The target is a GNAT family N-acetyltransferase from Streptomyces.

Target sequence: MRALMVGTQESRLVVVRGDSASRKSGAEPGFAVVLAYADGHPVGYAYGNRIEHGDRYWQRTAPEPAEEYTRRPAVALKEIGVRDEWRGTGTARRMHDAFLAARDESYVTLMVNPAAGDGKVHQLYQSWGYQDLGQSQPSPASPTLIVMIRSAR

Starting minibinder sequence: MEPFFVQEDGKRKLLFYGPFIDIETGELRYRFLSAEVDDDNYIISPFKPIDDSEVPEDLLELYKDVKVL

Predicted structure:
């Protein structure tokens, strides 16, 4: 089968950061957001921030994570999403990789609802190299989430 | 163009939808926020809430249609 006749449909990514080496902001420590758009239209976003040793993120994770994952700062991916027509295009993976670029944390972590997408969202993160680390209920109103972790490289 | 940014009073501002603690109620809720960014795309002001009427329609529709993974 020949390659697609249509030219590549690619989103454009822009990264915005909360702090530089010489300037601070009111954003969470290590904050970054990746913004995706195509033809002038927004199509997706991802954001997160650094979590330190002793963070409530770790304190609420059960079972207690191995010290290897928590003794140094990690980066938490808080949200990542694309418009429906951009699913399966590789855009979310490019956004994820852009979020991690130019960072020095050893690990990236996230929380996923195991029911999301009938389990397909959890499987997607596994295909990106994440493994289950534990469970968390971040607030009394939230479902129990799977905490996942991956090497940031 | 840059669909996540607006120009206001000669300043470039990022529009960000995220958690914000309402000072009057103490409740955490998601809403649109704005913050000034510099030419290198660093945030240089606190985030402050903005009314949805100030948000471009295309961006409002993104946040209705996006499937958070």

All structures and effects on binding described here come from a computational model, not from measurement.

## Step 1: P46->Q

The loop mutation P46->Q has a neutral predicted effect. The binder's proline only grazes target G26, whereas glutamine hydrogen-bonds to the backbone of target K24 and pairs its own backbone with that of S25. Elsewhere, binder K67 gains contact with target D84. Exposed polar groups already bond to water, which may be why the new bonds bring no net benefit. The parent sequence keeps proline.

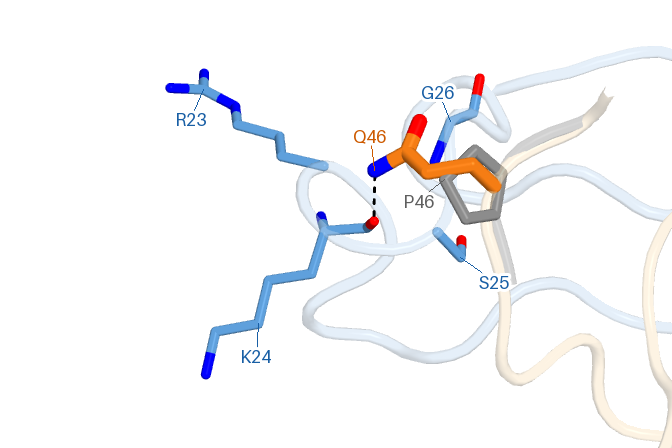
P46->Q beside target R23, K24, S25 and G26, with the old side chain in gray, the new one in orange and target residues in blue. These views use one predicted model apiece and draw its polar contacts as dashes; a bond that most other predictions lack is treated as absent in the text.

## Step 2: D65->K

Reversing a charge in the binder's helix with D65->K leaves predicted binding about the same. Aspartate forms a salt bridge with target R83; lysine merely brushes R83 and D84. Binder K67 also picks up target D84, while binder D58 stops packing against target H41. The salt bridge appears dispensable, though the mutation is not adopted.

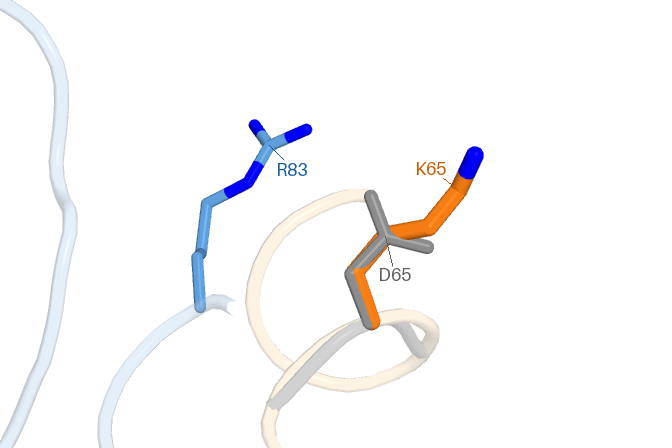
D65->K with target R83.

## Step 3: I44->V

The calculation is indifferent to I44->V. In this binder loop, isoleucine rests against target R23, while valine, one carbon smaller, hardly reaches R23 or K24. Binder E2 meanwhile gains a salt bridge to target R12 and contact with target Y37. These shifts amount to no advantage, and isoleucine stays.

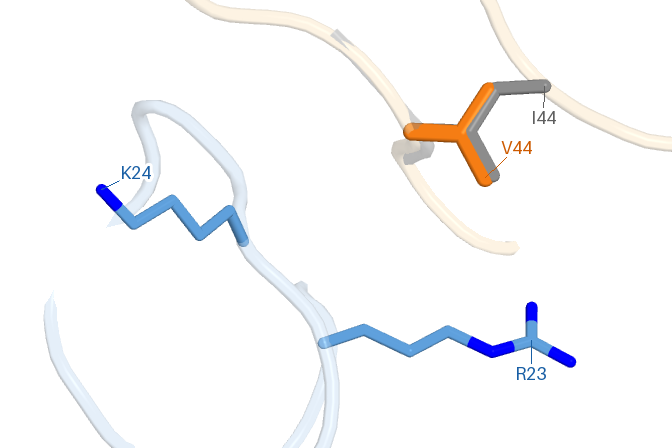
I44->V near target R23 and K24.

## Step 4: P3->G

P3->G is strongly disfavored by the calculation. In the binder's N-terminal loop, proline nestles against target Y37, G40, H41 and P42. With glycine, the model cannot place the binder reliably, so there are no new contacts to interpret. Proline's ring both supplies a nonpolar surface and restrains the backbone, and glycine does neither, so the mutation probably removes an anchor. It is discarded.

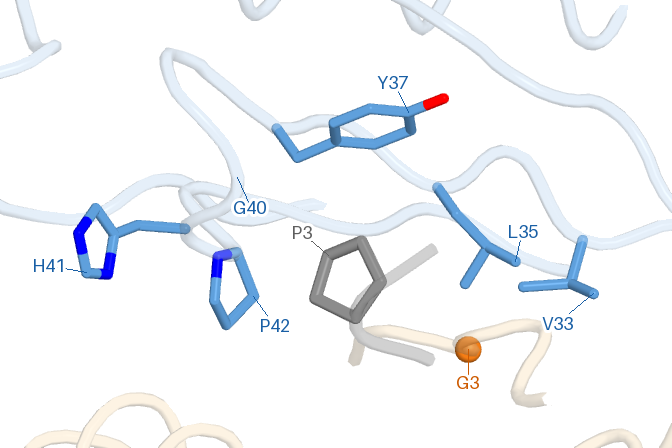
P3->G, with the variant overlaid on the parent's pose, among target V33, L35, Y37, G40, H41 and P42.

## Step 5: Y30->K

With Y30->K, the modelled interface improves. Tyrosine, on the binder's third strand, hydrogen-bonds to target E79, and lysine turns that contact into a salt bridge. A positive amine is a natural partner for a negative carboxylate, and the added attraction is the likely source of the gain. This variant becomes the parent sequence.

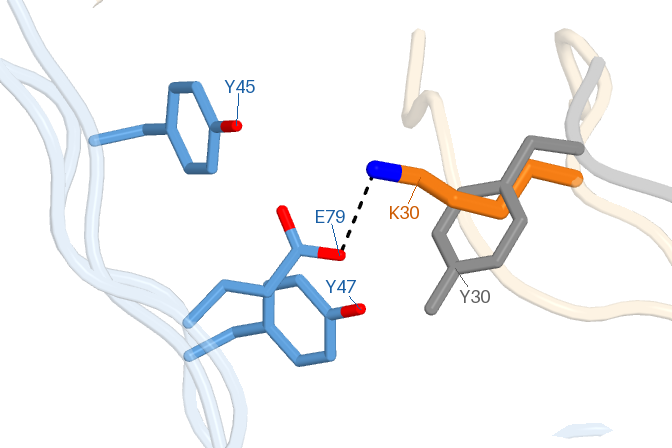
Y30->K with target Y45, Y47 and E79.

## Step 6: F47->Y

The binder mutation F47->Y is predicted to impair binding. This loop phenylalanine lies against target A27 and F31. Tyrosine instead contacts target G26 and A27 and makes a backbone hydrogen bond with S25, leaving F31 behind. The added hydroxyl may draw the ring away from its nonpolar partner. New contacts from binder F4 to target A36 and binder D65 to target R83 do not compensate, and phenylalanine is retained.

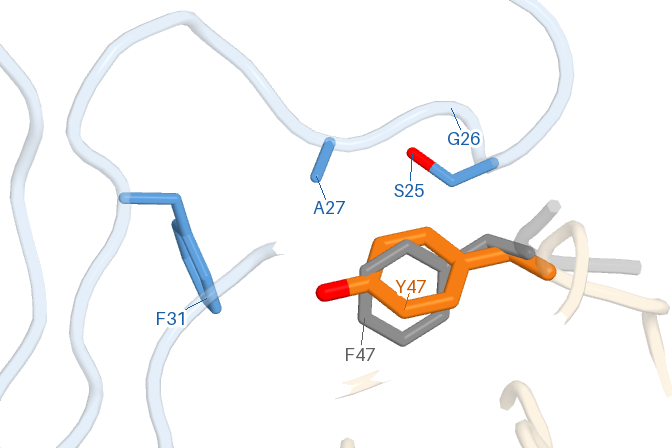
F47->Y beside target S25, G26, A27 and F31.

## Step 7: L14->F

L14->F, on the binder's second strand, makes little difference to the prediction. Leucine touches target V16, and the larger phenylalanine extends to V33 and L35 as well. The contacts do not explain why this broader hydrophobic coverage earns nothing. The parent sequence is unchanged.

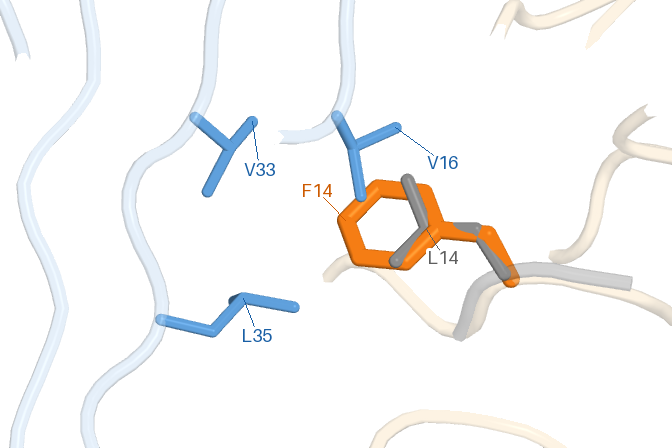
L14->F with target V16, V33 and L35.

## Step 8: L62->F

For L62->F, the predicted effect is positive. From the binder's helix, leucine meets target P42, V43 and R83. Phenylalanine holds on to these and reaches target G44 and Y45 too, suggesting that a broad, flat ring fits this patch more fully. Elsewhere, binder Y42 and I44 regain their starting contacts with target S20 and R23, respectively. F62 joins K30 in the parent sequence.

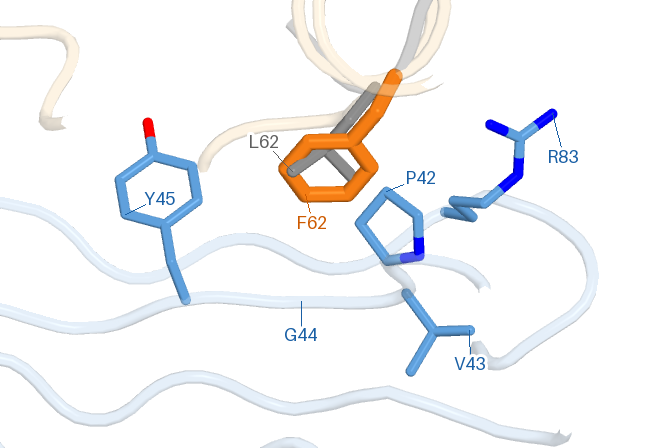
L62->F against target P42, V43, G44, Y45 and R83.

## Step 9: D40->E

The modelled interface neither improves nor deteriorates with D40->E. At this binder loop position, neither acid makes a lasting contact with the target, so lengthening the side chain while preserving its charge presumably changes little. Aspartate remains.

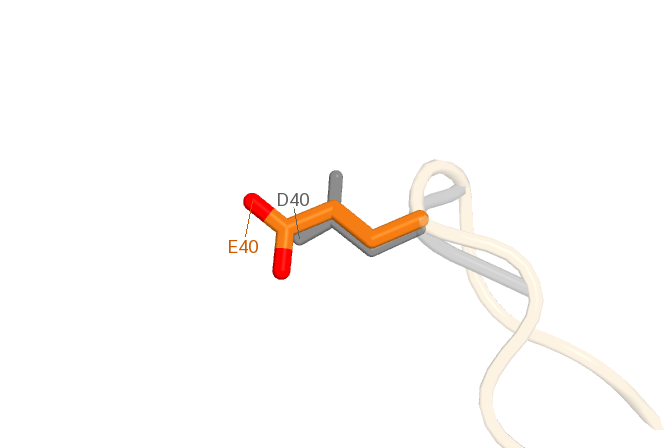
D40->E, with no target residue near enough to draw.

## Step 10: L15->I

L15->I is neither favored nor disfavored. Although it sits between interface residues on the binder's second strand, this position engages the target with neither isomer. Binder V37 gains contact with target V16 and binder M1 loses target G40, with no evident net consequence. The mutation is not carried forward.

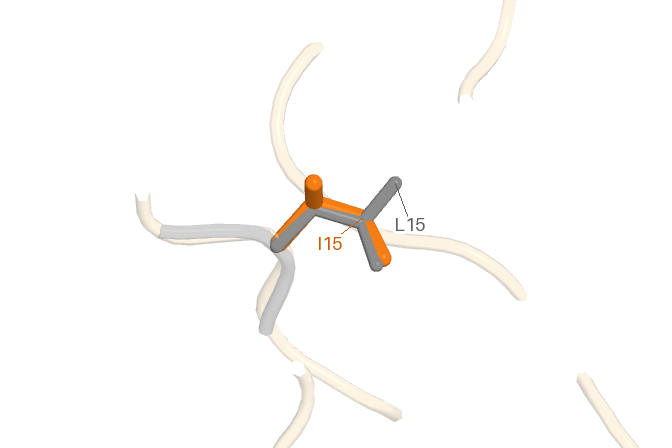
L15->I, with no target residue within drawing range.

## Step 11: F16->S

After F16->S, the modelled interface deteriorates. Phenylalanine reaches from the binder's second strand to target F31, V33 and Y47, while serine keeps no consistent contact. Binder M1 also leaves target G40, but that happens harmlessly in step 10. The likelier cause is that a small polar side chain leaves this largely hydrophobic patch uncovered. The parent sequence keeps F16.

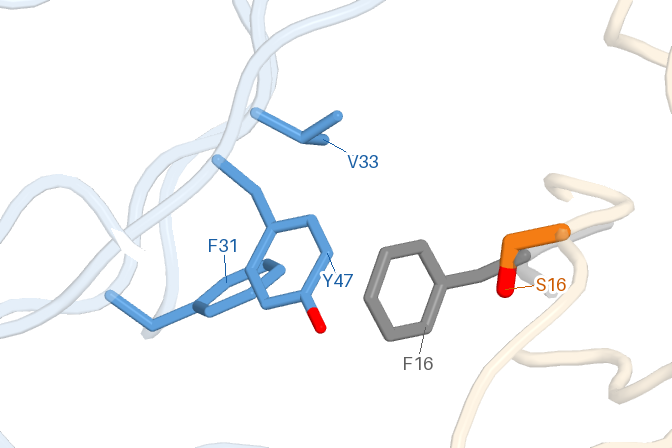
F16->S with target F31, V33 and Y47.

## Step 12: I44->V

Made again, now alongside K30 and F62, I44->V still has no appreciable predicted effect. Isoleucine's contact with target R23 disappears, and valine finds no stable replacement. The same result in two backgrounds suggests that this contact contributes little. Isoleucine is left in place.

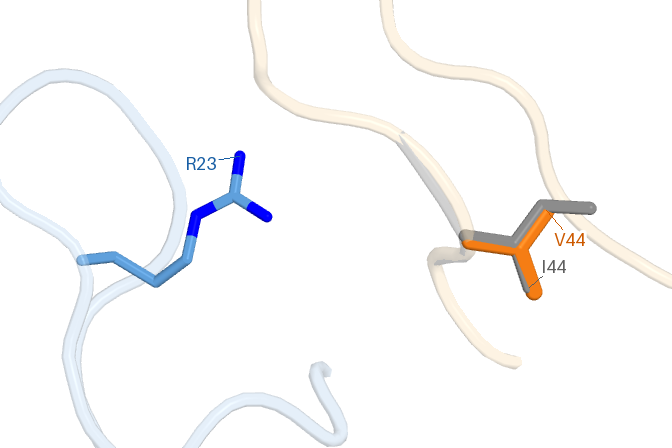
I44->V beside target R23.

## Step 13: E61->D

Predicted binding holds steady with E61->D. Glutamate in the binder's helix only skims target R83, and the shorter aspartate falls out of contact, so there is apparently little to lose. Binder M1 again separates from target G40. The mutation is set aside.

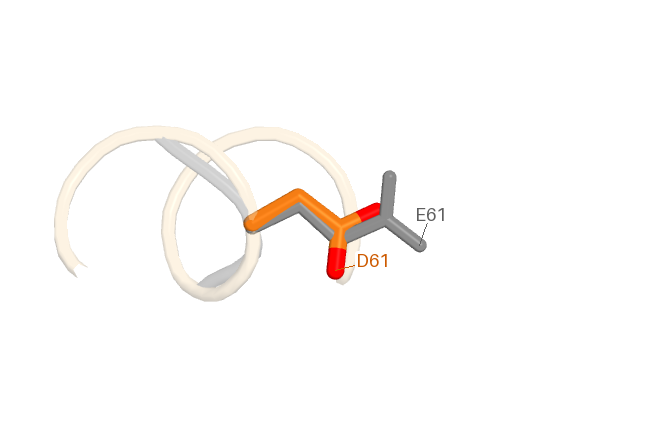
E61->D, with no target residue close enough to appear.

## Step 14: I43->R

The predicted effect of I43->R is negative. This binder loop isoleucine is tucked among target V16, R17, G18, S25 and F31, with a backbone hydrogen bond to R17. Arginine preserves that bond and the G18 contact and adds a salt bridge to target E28, but gives up the remaining packing. The charge pair seems a poor exchange for a snug nonpolar fit, and the variant is dropped.

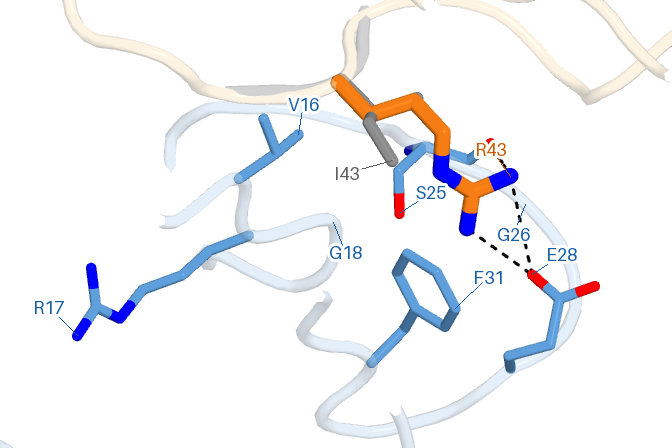
I43->R among target V16, R17, G18, S25, G26, E28 and F31.

## Step 15: D58->E

D58->E comes out about level with the parent sequence in the calculation. From the binder's helix, either acid hydrogen-bonds to target H41 and touches P42; glutamate also leans against H41. The site appears to accept both lengths, and aspartate stays.

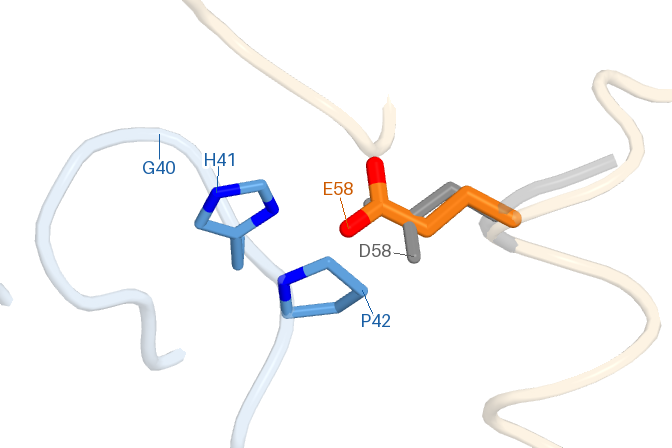
D58->E near target G40, H41 and P42.

## Step 16: F62->Y

F62->Y is predicted to impair binding severely. Tyrosine contacts the same target residues as phenylalanine: P42, V43, G44, Y45 and R83. Binder M1 loses target G40 and binder D58 loses target P42, but these changes hardly explain so large a penalty. One possibility is that the added hydroxyl is crowded, or buried without a hydrogen-bonding partner. Phenylalanine is kept.

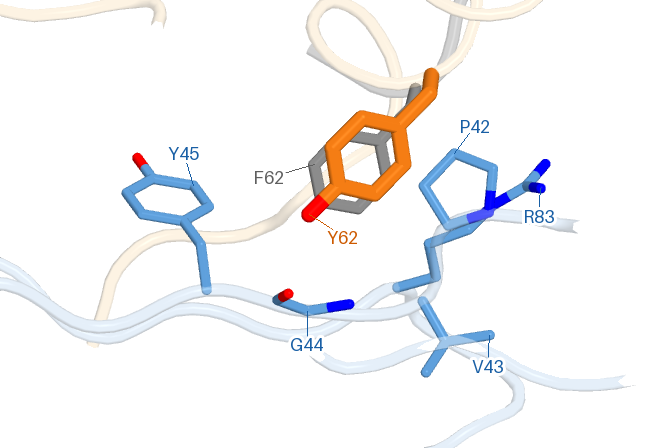
F62->Y against target P42, V43, G44, Y45 and R83.

## The resulting design

The best design carries Y30->K and L62->F. The calculation favors it by a wide margin over the start, and its interface is modelled with confidence.

Final sequence: MEPFFVQEDGKRKLLFYGPFIDIETGELRKRFLSAEVDDDNYIISPFKPIDDSEVPEDLLEFYKDVKVL

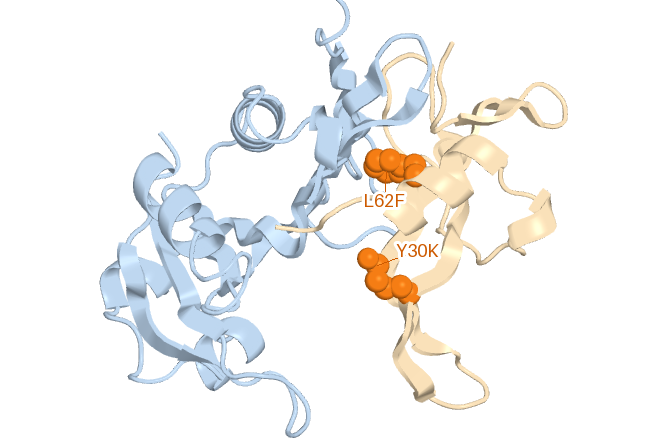
The whole final complex, with the target in pale blue, the binder in pale orange and the mutated side chains K30 and F62 as orange spheres.

## What this target wants from a binder

The predictions favor well-fitted nonpolar side chains at several binder positions: phenylalanine at 62 against target P42 through Y45, phenylalanine at 16 and 47 around target F31, isoleucine at 43 between target V16 and F31, and proline at 3 beside target Y37 and P42. They also prefer lysine to tyrosine at binder position 30, opposite target E79. Binder F4 and F5 add hydrophobic packing, and backbone hydrogen bonds link binder N41 and I43 to target R17, binder K67 to target V82, and binder L69 to target I80, although no step isolates these contributions.

The calculation disfavors shrinking binder P3 to glycine or F16 to serine, trading the packing of I43 for a charge, and adding a hydroxyl to F47 or, especially, F62. It is indifferent to the mutations tried at binder positions 14, 15, 40, 44, 46, 58, 61 and 65, even though some add contacts. Predicted binding here seems to depend more on matching each side chain to its patch than on simply touching more of the target.